# Molecular recognition between a minibinder and a Verrucomicrobiota protein

The target is the pathogenicity locus protein from Verrucomicrobiota, possibly a single domain of it.

Target sequence: MAVLKREKKTDYAALSSSFMRIPQMKVDVARCLLDIGLTQVYQLEGRAPDSLLAEIKARKDNVREDVIAYLRMAVYFAENQPPDVRKLYPTEWM

Starting minibinder: SYTDEEIAEEIDEAIREFGFMHQALDAIRARERAEGRRLSEEEIMRVLRRRLREVLDEEPEVLEDFEFLFEEYPELLRRQVIAHLRAQ

Folding the sequences together gives this model.
């Protein structure tokens, strides 16, 4: 890789996931969604954010307190196309 | 040493590979729709750079790779980004 170096610590699979198409999404939250078996944004439609968080916590330790905000935003994004851009901030979902 | 074509291919692959690159281009298209005009190439590159800094704020090593492209290969990066943005 001449210009774009591959870093050992970087989660390129999560960065490459479709979840990173969600505005303001963070790579660690995308990783959480992959770890519970989701691969595409549309799979968030009809999912309860609290249920997703429970699945994540069942598989992972040390889940950040604000992950729920990202999950609420992500489900909203999946269910509302085109989205209201004012709602695409995790702080709107705390 | 690397040719311009080799660098352009790495840029193309990054645009196709990363969801955050797709998101950034979609955001530019959304801004063009909202403003009722096409952004200039300079505006596009400024918006892209800002959005990459936002999405990669906790991935500094990945961001550094993109910042290197902006600094050392700005014309190639612009060419490939515009080609992808307008390709539909």
């Amino acid at each position: 890789m001449a210009v774009l170096k591959r870093e050992k610590k970087t989660d390129y699979a999560a960065l490459s996931s479709s979840f990173m198409r969600i505005p303001q999404m963070k790579v660690d939250v995308a990783r959480c969604l992959l770890d519970i078996g989701l691969t595409q944004v549309y799979q968030l439609e009809g999912r309860a954010p609290d249920s997703l968080l429970a699945e994540i916590k069942a598989r992972k330790d040390n889940v950040r307190e604000d992950v729920i905000a990202y999950l609420r935003m992500a489900v909203y994004f999946a269910e509302n196309q085109p989205p209201d851009v004012r709602k695409l901030y995790p702080t709107e979902w705390m | 040493s690397y040719t311009d074509e080799e660098i352009a291919e790495e840029i193309d692959e990054a645009i196709r590979e990363f969801g955050f690159m797709h998101q950034a281009l979609d955001a530019i298209r959304a801004r063009e729709r909202a403003e009722g005009r096409r952004l200039s190439e300079e505006e596009i590159m400024r918006v892209l750079r800002r959005r990459l800094r936002e999405v990669l704020d906790e991935e500094p090593e990945v961001l550094e790779d993109f910042e290197f492209l902006f600094e050392e290969y700005p014309e190639l990066l612009r060419r490939q980004v515009i080609a992808h943005l307008r390709a539909q």

All structures here are computed rather than measured, as is every verdict on whether a mutation strengthens, weakens or preserves binding.

## Candidate 1: G19→L

If the binder is given G19→L, it is predicted to bind the target worse. G19, in the binder's second helix, makes a backbone hydrogen bond with target L15. Glycine lets two main chains approach closely, and leucine may obstruct that approach. The variant cannot be placed reliably on the target, and the starting design remains the running best.

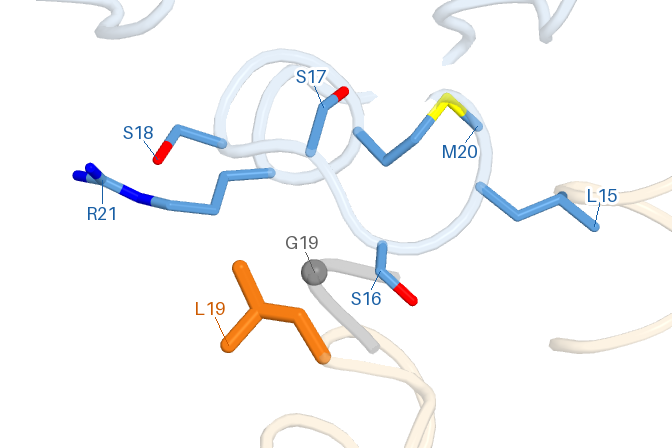
G19→L near target L15, S16 and M20, with the old side chain gray, the new one orange and target residues blue. Dashes in these pictures mark polar contacts in a single prediction; only those that persist from model to model count as bonds in the text.

## Candidate 2: E10→K/E61→T/L69→V

With E10→K/E61→T/L69→V, predicted binding goes down. Binder E10, in the first helix, hydrogen-bonds to the backbone of target A2, V3 and L4, a role for which positively charged lysine is poorly suited. In the fourth helix, E61 lies against target E7, and L69 against V3 and L4. No dependable complex emerges, so the blame cannot be apportioned, and all three mutations are dropped.

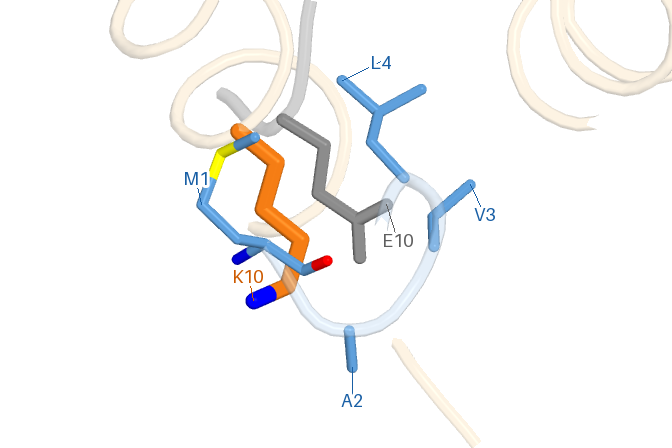
E10→K beside target M1, A2, V3 and L4.

## Candidate 3: G19→A

The G19→A variant's predicted affinity sinks below the running best. Alanine adds only a methyl group, yet the binding arrangement again becomes uncertain. Together with the leucine result, this suggests there is little room for any side chain beside target L15. Glycine stays.

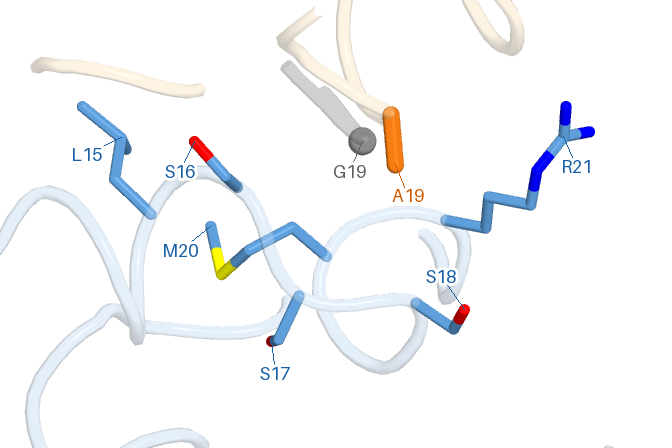
G19→A near target L15, S16 and M20.

## Candidate 4: V55→R

Introduced into this binder, V55→R is a predicted improvement for binding. Valine, in the third helix, only grazes target M20 and M25. Arginine rests against M20 and hydrogen-bonds to the backbone of M20, I22 and M25. Its long reach and multiple donors suit exposed carbonyl oxygens, which plausibly explains the gain.

Binder F20 also acquires a backbone hydrogen bond with target M20, while binder E10 loses its bonds to V3 and L4. This candidate becomes the running best.

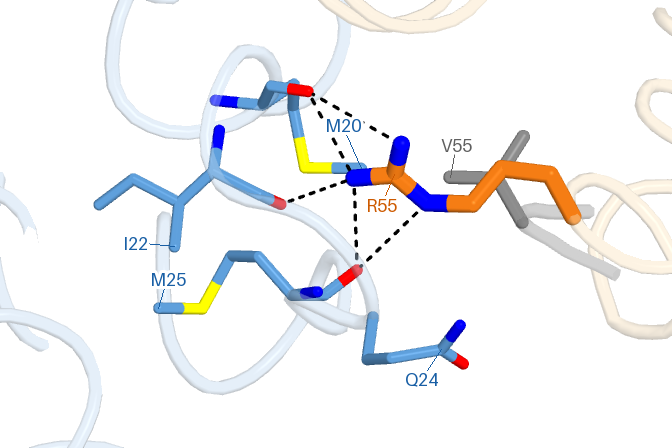
V55→R among target M20, I22, Q24 and M25.

## Candidate 5: F20→R

Given F20→R, the binder is expected to bind far worse. F20, in the second helix, lays its ring against target L15 and bonds to M20 through the main chain. Arginine probably brings a charge into a site that calls for a nonpolar surface. The variant finds no convincing position on the target, and F20 is retained.

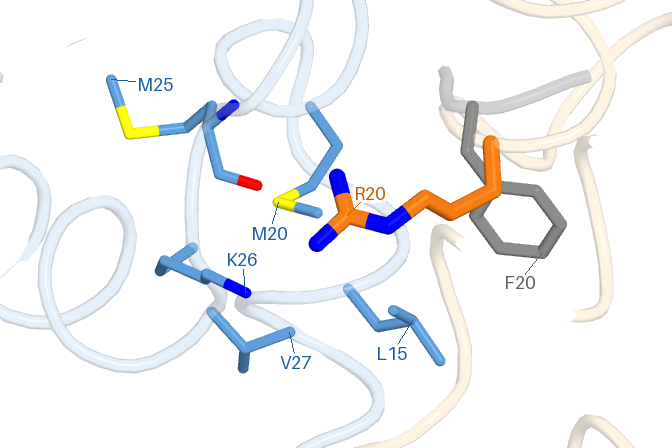
F20→R near target L15, M20 and V27, with the variant laid onto the earlier design's pose.

## Candidate 6: V62→I

With V62→I, predicted binding stays about where it was. Valine, in the fourth helix, touches target Y12 and L15, whereas isoleucine touches only L15. Elsewhere, binder E17 gains a salt bridge with target R6. Either branched, nonpolar side chain seems adequate here, and the running best keeps valine.

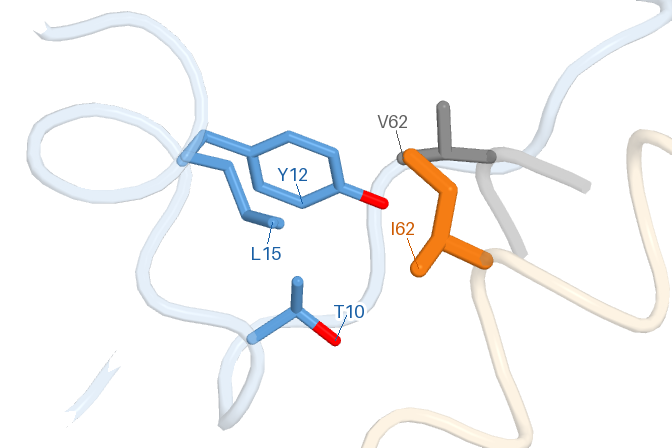
V62→I beside target T10, Y12 and L15.

## Candidate 7: H22→Q/R38→E/E61→D

The H22→Q/R38→E/E61→D variant's computed affinity rises above the running best. At binder position 22, glutamine still leans on target R21 but lacks histidine's hydrogen bond to it. Position 38, in a loop, has no lasting target contact with either side chain. At 61, aspartate trades a hydrogen bond to target T10 for a salt bridge with K9 and contact with E7.

Binder E10 also recovers its bonds to the backbone of V3 and L4. The salt bridge is an attractive explanation, but this candidate alone cannot separate the three mutations. All are carried forward.

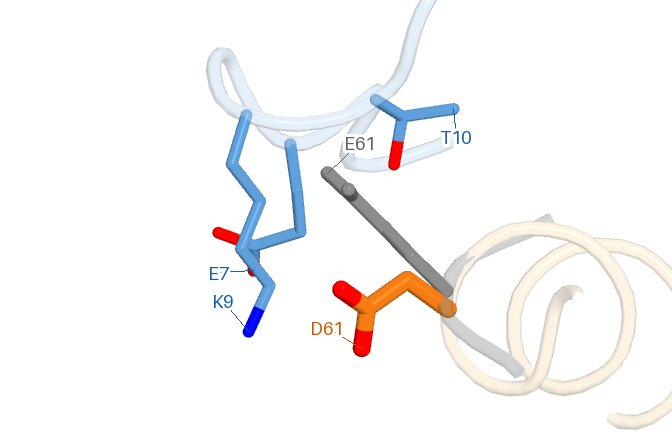
E61→D near target E7, K9 and T10, with the old binder laid onto the new pose.

## Candidate 8: Q22→D

In the prediction, Q22→D is a neutral change for binding. Aspartate keeps the contact with target R21 and adds a salt bridge to it, while binder E10 loses its bond to L4. The cost of shedding water may offset what the new charge pair offers. Q22 remains.

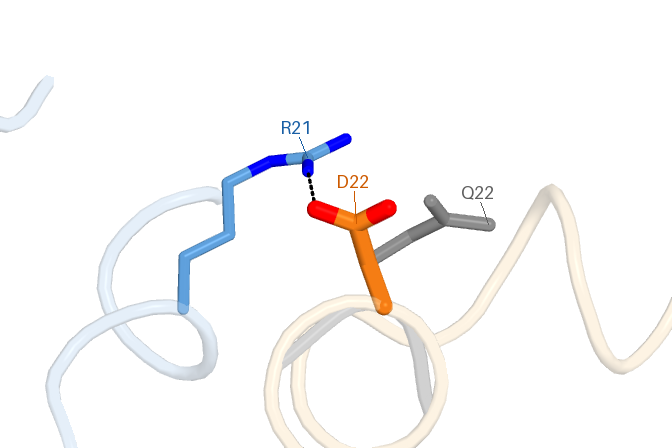
Q22→D beside target R21.

## Candidate 9: E58→F

If the binder receives E58→F, it is predicted to bind far worse. E58, in the loop before the fourth helix, sits near the like charge of target D28. Phenylalanine removes that apparent repulsion but merely brushes target K26, and binder D61 loses its salt bridge with K9. A large nonpolar ring may be ill suited to these charged surroundings, and the mutation is discarded.

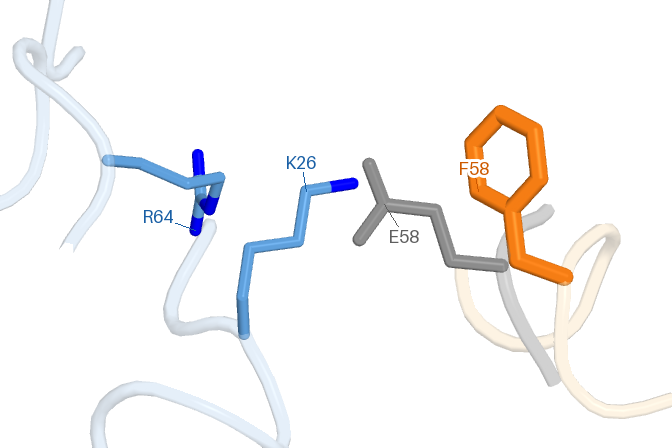
E58→F near target K26 and R64.

## Candidate 10: E58→D

With E58→D, predicted binding goes up sharply. Aspartate is one methylene shorter than glutamate, yet it remains close to target D28 and gains no contact, so the contacts do not explain the result. The shorter side chain may support the loop's shape better, though that is conjecture. This candidate is the new running best.

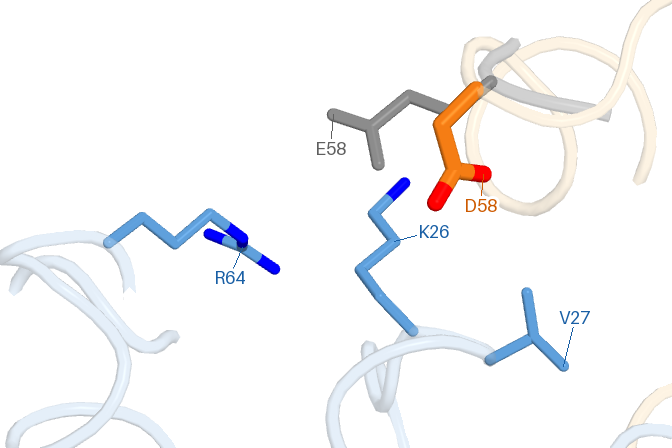
E58→D near target K26, V27 and R64.

## Candidate 11: D57→L

The D57→L variant's expected affinity falls far below the running best. D57, in the same binder loop, forms a salt bridge with target K26, whereas leucine finds no steady partner. Binder D58 takes over the bridge, but E54 and R55 lose their backbone hydrogen bonds to K26. Aspartate at 57 thus appears to organize this whole patch, and it is kept.

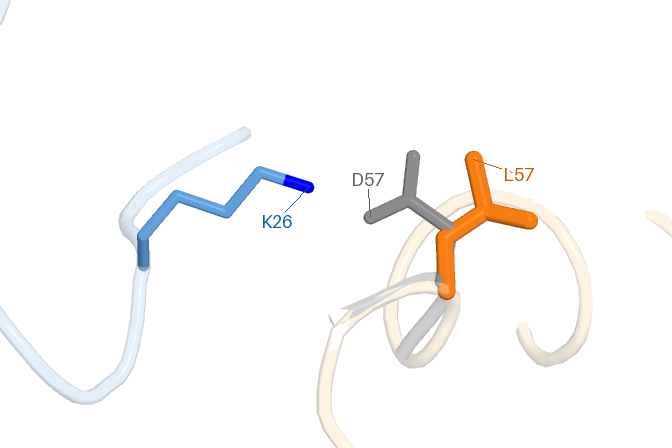
D57→L beside target K26.

## Candidate 12: D61→E

Introduced on its own, D61→E is a setback for predicted binding. Both acids lie against the like charge of target E7, but only aspartate pairs with K9. Binder E10 and D65 also lose bonds to the backbone of L4 and R6, respectively. This reversal isolates one mutation from candidate 7 and suggests that the shorter acid places its charge better. D61 stays.

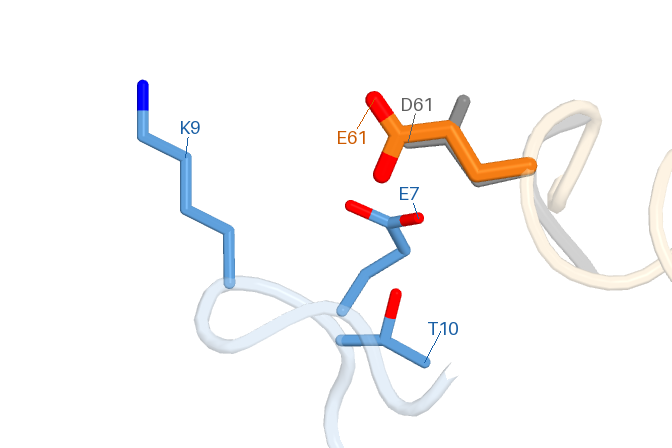
D61→E among target E7, K9 and T10.

## Candidate 13: D65→Q

Given D65→Q, the binder is expected to bind much as before. In the fourth helix, both side chains nestle against target L4 and K5 and hydrogen-bond to the K5 backbone. Glutamine exchanges a bond to the R6 backbone for one to E7. Hydrogen bonding seems to matter more here than charge, and the running best is unchanged.

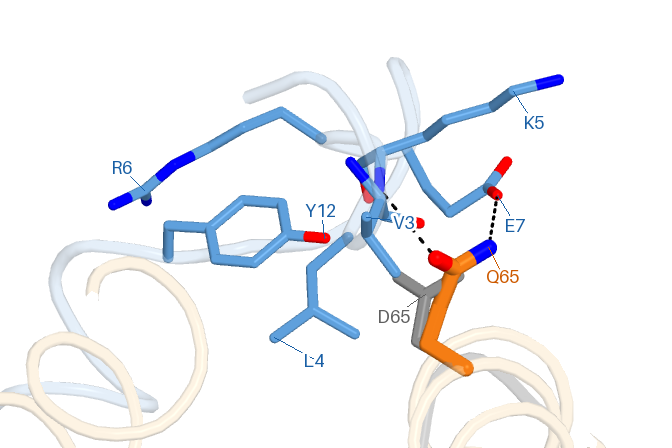
D65→Q along target L4, K5, R6 and E7.

## Candidate 14: Q23→R

With Q23→R, computed binding drops steeply. Q23, in the second helix, lies against target R21 and P23, while arginine keeps only P23. Binder F20 loses its backbone bond with M20, and binder Y2 its hold on A2 and V3. Repulsion from R21 may disturb the fit, and new contacts elsewhere apparently do not compensate. Glutamine is retained.

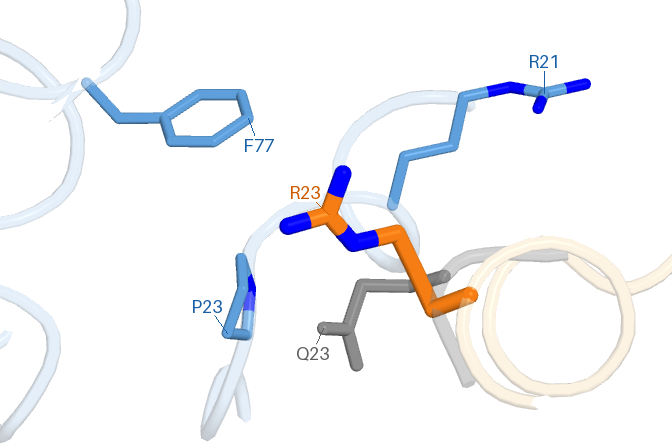
Q23→R near target R21 and P23.

## Candidate 15: F68→T

The F68→T variant's predicted affinity stays roughly level with the running best. Threonine, in the fourth helix, still touches target V3. Binder L69 and Y73 now reach V3 too, while Y2 loses it. Neighbors seem able to make up for the missing ring, but with no clear gain, F68 stays.

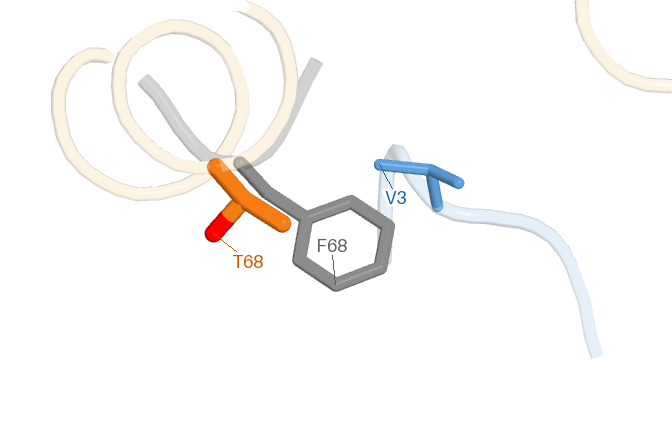
F68→T beside target V3.

## Candidate 16: E10→D/D61→E/F68→Y

Introduced together, E10→D/D61→E/F68→Y are a predicted setback for binding. The shorter D10 bonds to the backbone of target A2 and V3 instead of V3 and L4. E61 again lacks the K9 salt bridge, and Y68 preserves the contact with V3. Since D61→E is unfavorable alone, the other two mutations need not be at fault. None is adopted.

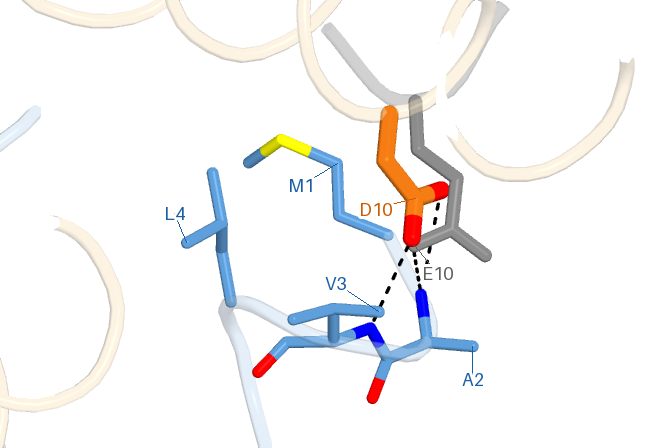
E10→D beside target M1, A2, V3 and L4.

## Candidate 17: R55→H/D57→N/V62→N

If the binder is given R55→H/D57→N/V62→N, it is predicted to bind far worse. Histidine lacks the reach with which R55 engages the backbone of target M20, I22 and M25. N57 has no charge to pair with K26, and N62 puts a polar group where valine meets Y12. Any of these could contribute, but no trustworthy complex is obtained, and the mutations are rejected.

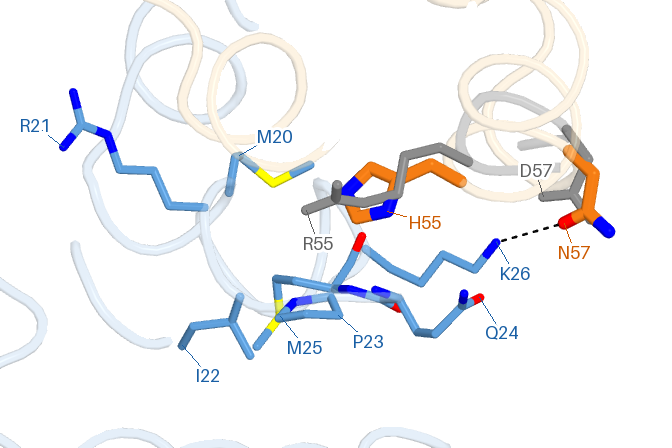
R55→H and D57→N along the target segment from M20 to K26.

## The resulting binder

The best design overall is candidate 10, which carries H22→Q/R38→E/V55→R/E58→D/E61→D. It is predicted to bind far better than the starting design, through a confidently modelled interface.

Final sequence: SYTDEEIAEEIDEAIREFGFMQQALDAIRARERAEGRELSEEEIMRVLRRRLRERLDDEPDVLEDFEFLFEEYPELLRRQVIAHLRAQ

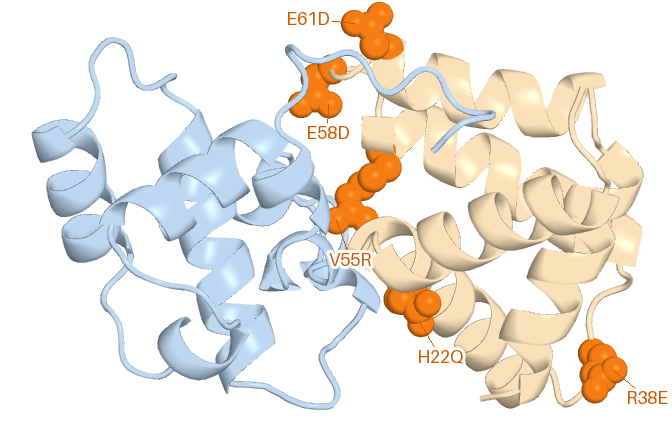
The final complex, with the target pale blue, the binder pale orange and side chains that differ from the start as orange spheres.

## What this target asks of a binder

Around target L15 to M25, the predictions favor close backbone contact. This means glycine at binder position 19, a nonpolar ring at 20, neutral glutamine at 23, and arginine at 55 reaching the target's main chain. They also favor short acids: D57 paired with target K26, D61 paired with K9, and D58, whose advantage remains unexplained.

The target's N-terminal stretch is held by binder E10 and D65 through hydrogen bonds, and by Y2, F68 and L69 through nonpolar contact. There is predicted latitude for glutamine at 65, threonine at 68, isoleucine at 62 and aspartate at 22.

The changes to avoid, by these predictions, are a side chain at 19, arginine at 20 or 23, leucine at 57, phenylalanine at 58, and the longer glutamate at 58 or 61.